The surface this binder covers is made of helices and nearby loops on a DUF2258 domain-containing protein from Thermoprotei, and it mixes hydrophobic side chains with charged ones. All structures here are computed, and every effect on binding comes from a calculation rather than an experiment.

Target sequence: MPTLRSGYIIVGAYADKIRRVAFAQLKDSVKEGILKSSDIAYHVGQLNRVLYKVLVDDLKLGKGDVVRISIDYEVRQGLIEWKFDTLKIEAFRRIPDEEVTSVLGKVRTEVRAVIETAIQFTMEKLGETEDGDVVYAMKLGDREVGVFIATVVDEDVVFVKKGAAIEPTPMVIEKLRINCDGRPVDEAIKSNIDKFTSSARYVSFSEATKIIEMVKKRVGIEYKVEKLEEVEE

Starting binder, with three helices: MTAEELKKLLDKEMEILNKHLKKTKDNDEKIEVALFYYGEMEDAVIEYAMFEGNYTEEEKEEVIKKLNEKQKEILKKMKKYEQ

In silico complex, binder last:
């Protein structure tokens, strides 16, 4: 009997995370014709309605709290049966920000520079596809480290369909909406670059490279992997 | 965000979805686009009606009803593209 497992997730994003895990896990069922994507969307929607009651109404968790959720299910032709008697939730309350700030206030303000440098991607337009999508390179300094493809829906909305980068850590970006707020598309993307890394899925170097190649192919650019070193772990 | 503003946001999201679908020719890609807005509308209702807003139970019911109507419309579009 298959099990949907969320991993540790932020409560405020629970519905999105459950949808993402379910579609990833049921991908083969769609390919085999057992389920359609609309079947999955419907049934996951029903699960998320139940999860809202438990997490928000009953447990009264905040958006910044953490949960780990699992539920068993069965797949039948055209439907998913959630086994709610197997629903399991681990819940964790966030330490209040005031308490953390108080502790930090007792520490001197000097911070080791090694702890954090802001990731400052720049980008360069590589071209447009026949379908009118736009492909951008992602750069750190002078190095191209990734690529993404986006649909400009209108003057206010850009939809990043897919992208990947190999630095700072191999990652994939999928289905990210950017609101332009009256700014040019390039500027809107640049000012939202933090959303790229914060919403990314971390993957192997090989998976990220494969996606980079796929996206670059859409604009007729051959990708050569110039960083072939992999961290052995 | 008020309940009325949230209901208008759902209408606007449907308009944006329709524009996005017009810019998308491949049916498999249209399905992915529709799925995205299906989830965006659910996430907006959760954020504003459930976590952030001081909605009455009647207002929550109205917003959920509108969400269900929009999601039903989106599922209908997806079933067309899945044929």

Changes always refer to the binder. Each variant is built on and compared with the baseline, the best design so far.

What happens with L35→M + D43→K, both in helix 2?

Result: predicted affinity falls sharply. In the baseline, L35 rests against target F23, while D43 forms a salt bridge with target R19 and lies near the like-charged target D16. Lysine could pair with D16 but might repel R19. The variant has no reliable modelled placement, so its contacts are unknown.

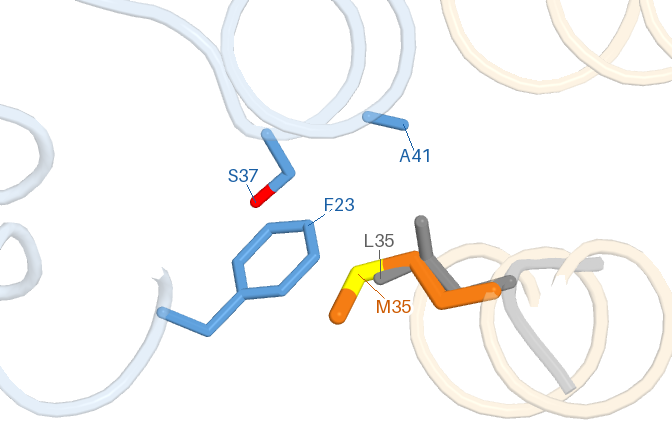
L35→M beside target F23, S37 and A41, with the old side chain gray, the new one orange and target residues blue. In every panel, a dashed line is a polar contact in that particular model; the text goes by what most predictions agree on, which may be fewer bonds.

How does D43→N + L75→D fare?

Result: this is a much poorer predicted binder. Asparagine lacks the charge that pairs with target R19, and aspartate puts a charge in helix 3 where leucine lies against target S38 and Y42. Either could be costly, but the binder's position is again too uncertain to show contacts.

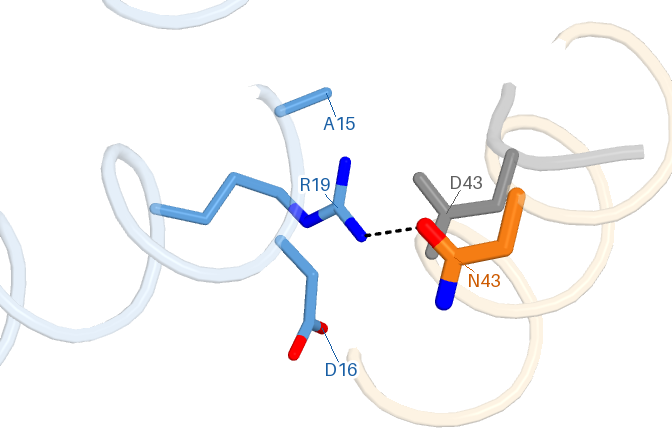
D43→N with target A15, D16 and R19.

What about Y38→F + E57→K?

Result: the pair is predicted to be advantageous and enters the baseline. Phenylalanine keeps the ring against target A41 but gives up the tyrosine's hydrogen bond to that residue's backbone, which therefore seems dispensable. Binder position 57, in helix 3, has no lasting target contact in either form. The gain cannot be assigned to one change.

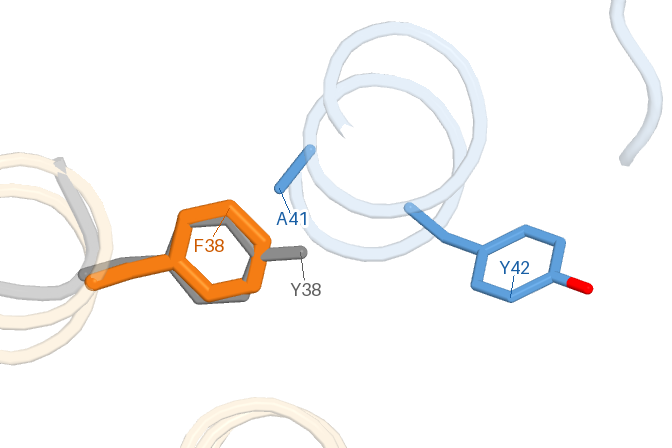
Y38→F with target A41 and Y42.

Does M50→Y + K80→E help or hurt?

Result: predicted affinity falls. M50, in helix 2, lies against target Y52, and tyrosine reaches target V56 as well. Position 80, in helix 3, stays clear of the target. The rigid ring may fit less comfortably than flexible methionine, though the contacts alone do not explain the loss.

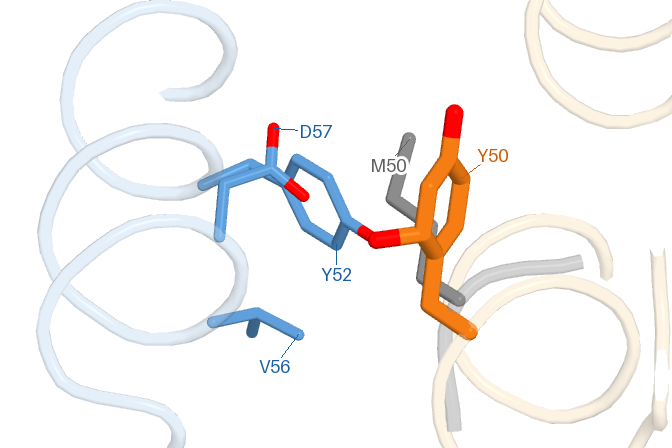
M50→Y with target Y52, V56 and D57.

What is the effect of L35→A + E47→Q?

Result: the combination is predicted to be damaging. Alanine is too short to reach target F23, and neutral glutamine loses the packing and salt bridge that E47, in helix 2, makes with target K63. Either loss could account for the decline.

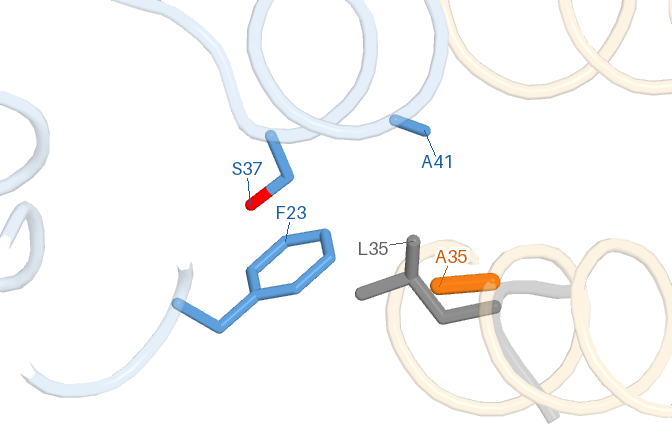
L35→A with target F23, S37 and A41.

Where does I31→V + M50→Y + N68→I lead?

Result: the variant is a poorer predicted binder. Position 31 only grazes target S37 before and after, and Y50 again adds target V56. In helix 3, isoleucine replaces N68's hydrogen bond to target R49 with packing, and binder E42 loses its salt bridge to that arginine. The cost could arise at any of these sites.

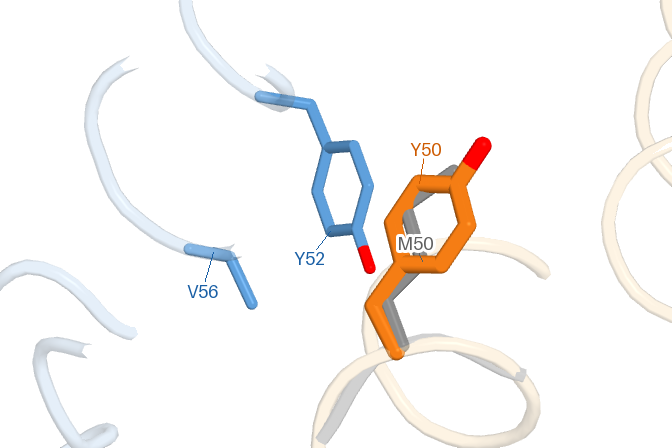
M50→Y with target Y52 and V56.

How does the interface respond to L35→I + F51→W?

Result: predicted affinity drops. Isoleucine still meets target F23. F51, at the end of helix 2, nestles among target V11, G12, V56, G62 and K63, whereas tryptophan loses V56 and G62. The larger ring probably cannot settle as deeply, although isoleucine's branching may also matter.

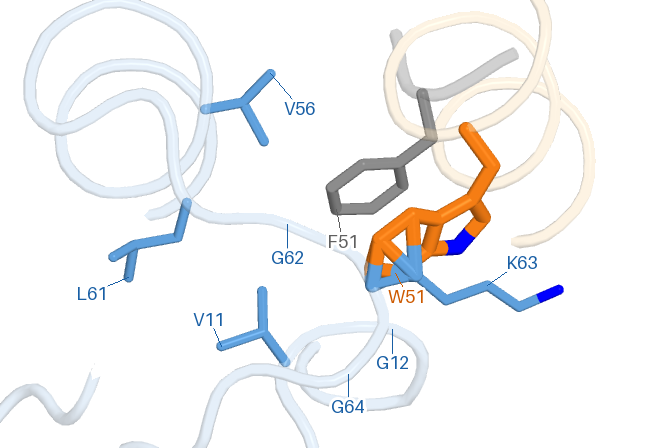
F51→W with target V11, G12, V56, G62 and K63.

What comes of A3→K + N68→I + K72→N?

Result: predicted affinity rises, and all three changes join the baseline. Positions 3 and 72 have no persistent target contact. I68 again packs against target R49, which loses its salt bridge with binder E42 and its hydrogen bond with binder Q71. Arginine's hydrocarbon stem can suit a nonpolar neighbor, but N68→I also appears in a poorer variant, so its own contribution is uncertain.

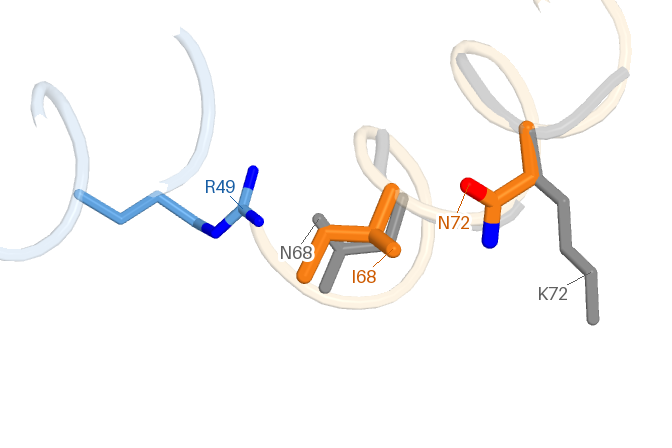
N68→I and K72→N with target R49.

What does L35→V + G39→Q + E42→Y do to helix 2?

Result: these changes are predicted to be severely damaging. In the baseline, E42 forms a salt bridge with target R19, hydrogen-bonds to target N48 and packs against target A15 and N48. Tyrosine removes its charge, glutamine adds bulk where G39 skims R19, and valine shortens the side chain facing target F23. With no dependable model of the complex, these remain possible causes.

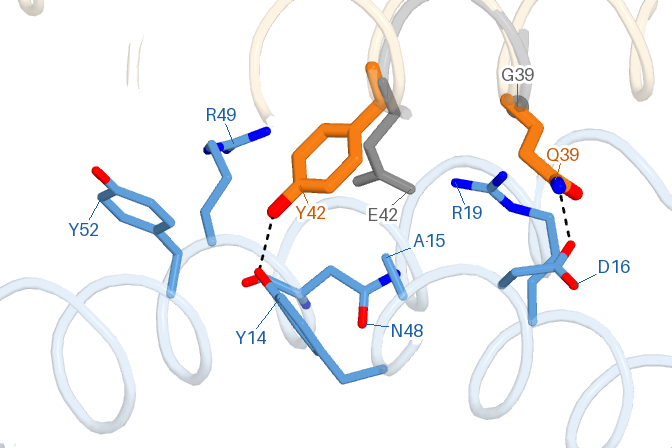
E42→Y and G39→Q with target A15, D16, R19 and N48.

What follows from D43→H + F51→D + K60→W?

Result: predicted affinity falls steeply. H43 hydrogen-bonds to target D16 but loses the salt bridge to target R19. D51 trades the ring's broad packing for a salt bridge with target K63, and W60 trades a salt bridge with target D57 for packing on target Y52. The binder shifts, moving its M50 from Y52 to target V11 and Y14. The new contacts apparently cannot replace the old.

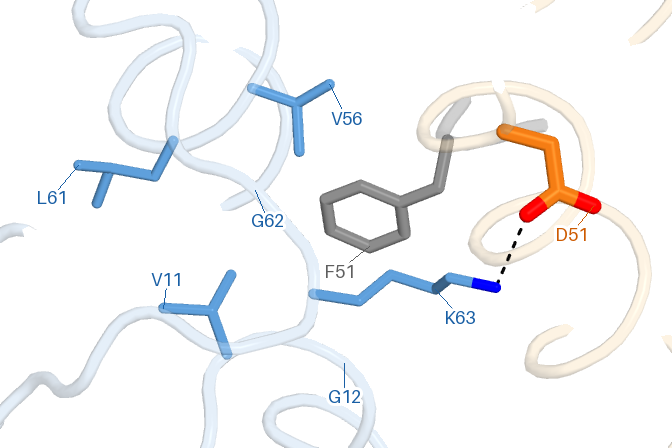
F51→D with target V11, G12, V56, G62 and K63.

How about E42→H + I64→V?

Result: the design becomes a far poorer predicted binder. Histidine still lies against target N48 but loses the hydrogen bond to it, the packing on target A15 and the salt bridge with target R19. Valine, in helix 3, gives up only a faint touch on target R49. Losing the glutamate is the likelier cause, though it is not tested alone.

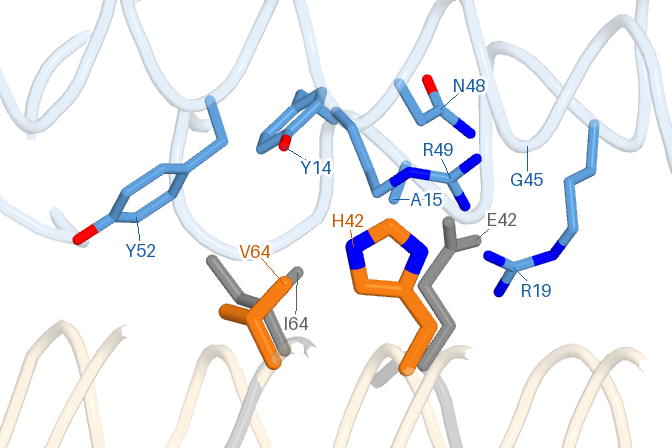
E42→H and I64→V with target A15, R19, N48 and R49.

What does E52→D + K80→E bring?

Result: this is a better predicted binder, and it becomes the baseline. Binder E52, in the loop after helix 2, only brushes target K63, and the shorter aspartate withdraws from it. Position 80 remains out of contact. Meanwhile binder E47 gains a backbone hydrogen bond to K63, so the benefit may be indirect. K80→E also accompanies the earlier loss with M50→Y, which casts more suspicion on that tyrosine.

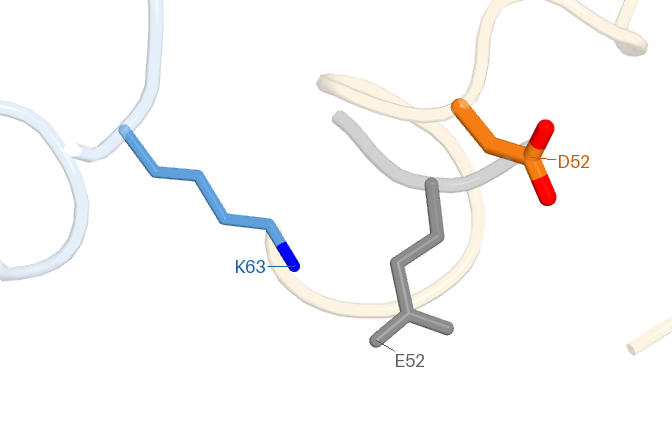
E52→D with target K63.

How does M50→Y + E73→K compare?

Result: predicted affinity declines. Y50 once more spans target Y52 and V56, while position 73 stays off the interface. Binder K60 gains a salt bridge with target D57, but binder E42 leaves target A15 and binder E47 loses its backbone hydrogen bond to target K63. The ring may be nudging helix 2 out of place.

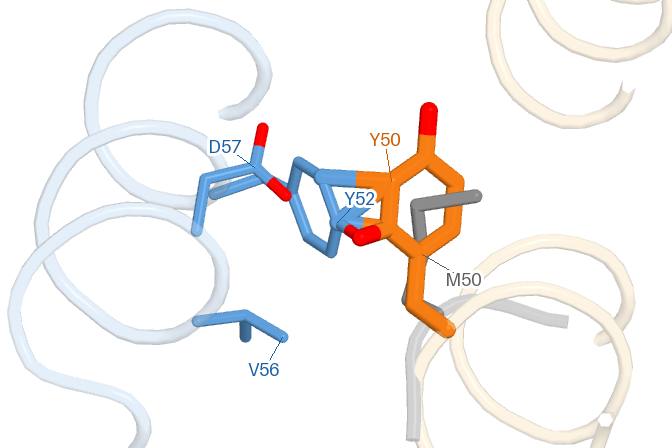
M50→Y with target Y52, V56 and D57.

And I46→S + M50→Y?

Result: the pair is predicted to be tolerated, with about the same affinity, and the baseline stays. Serine gives up I46's packing on target Y14 and hydrogen-bonds to the backbone of target G12. Y50 now covers Y14 along with target Y52 and V56, perhaps using the space isoleucine vacates one helical turn away. Elsewhere, binder L75 gains target A41, while the hydrogen bonds from binder E42 to target N48 and from binder E47 to target K63 disappear.

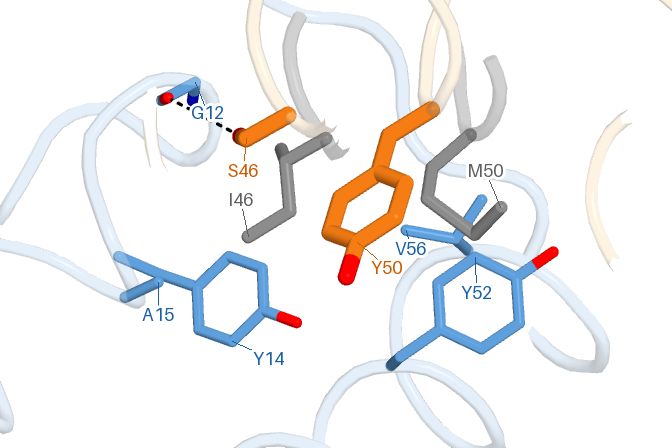
M50→Y and I46→S with target G12, Y14, Y52 and V56.

What happens with F38→Y + M78→T?

Result: predicted affinity drops a long way. Tyrosine restores the hydrogen bond to the backbone of target A41. In helix 3, M78 lies across target S37 and S38, but the shorter threonine reaches only S38. Binder L35 picks up S37, while binder E82 stops packing on S38 and binder E47 loses its backbone hydrogen bond to target K63. The result fits a preference for phenylalanine at 38, a long side chain at 78, or both.

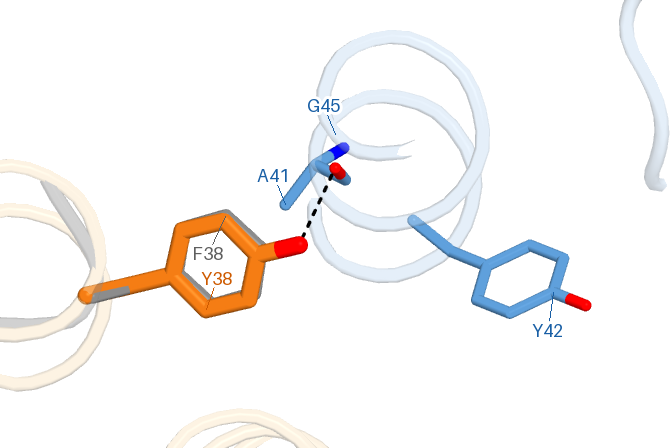
F38→Y with target A41, Y42 and G45.

What is the outcome of K12→R + I46→S?

Result: the variant is a much poorer predicted binder. Binder position 12, in helix 1, makes no stable target contact either way. S46 now only skims target G12 and Y14, without its earlier hydrogen bond. With no Y50 to cover Y14, the missing isoleucine probably leaves a gap.

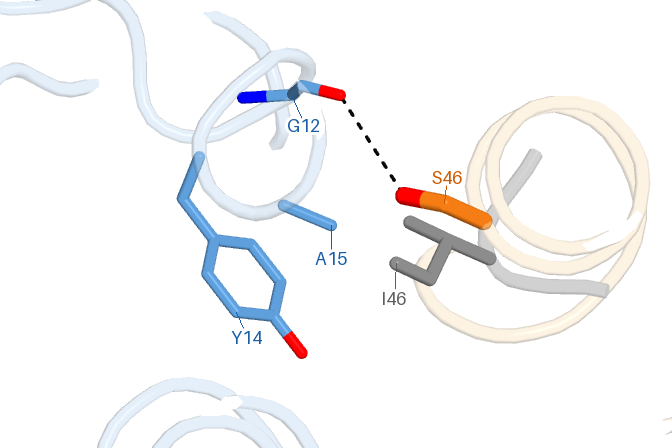
I46→S with target G12, Y14 and A15.

The best design overall carries A3→K + Y38→F + E52→D + E57→K + N68→I + K72→N + K80→E. It is a far better predicted binder than the start, with a confidently modelled interface formed by helices 2 and 3.

Final sequence: MTKEELKKLLDKEMEILNKHLKKTKDNDEKIEVALFYFGEMEDAVIEYAMFDGNYTKEEKEEVIKKLIEKQNEILKKMKEYEQ

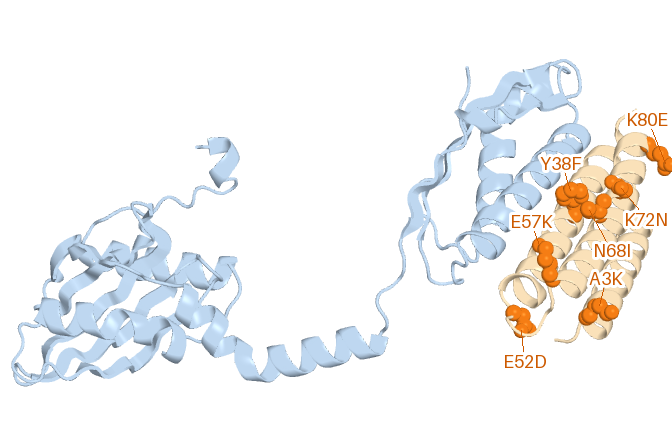
The whole final complex, with the target pale blue, the binder pale orange and side chains that differ from the start as orange spheres.

Although no change is tested alone, the predictions favor a consistent arrangement. Helix 2 presents hydrophobic side chains of fitting size: L35 on target F23, F38 on target A41, I46 on target Y14, M50 on target Y52, and F51 among target V11, G12, V56, G62 and K63. Between them, acidic E42 and D43 pair with target R19, and E47 with target K63. Helix 3 adds nonpolar I64 on target Y52, I68 on target R49, L75 on target S38 and Y42, and M78 on target S37 and S38, while E82 hydrogen-bonds to those two serines.

The predictions disfavor variants that remove those acidic charges, replace L35, shorten M78, or put tryptophan at 51 or aspartate at 51 or 75. Tyrosine at 50 and serine at 46 are best avoided separately, and together they are predicted only to break even.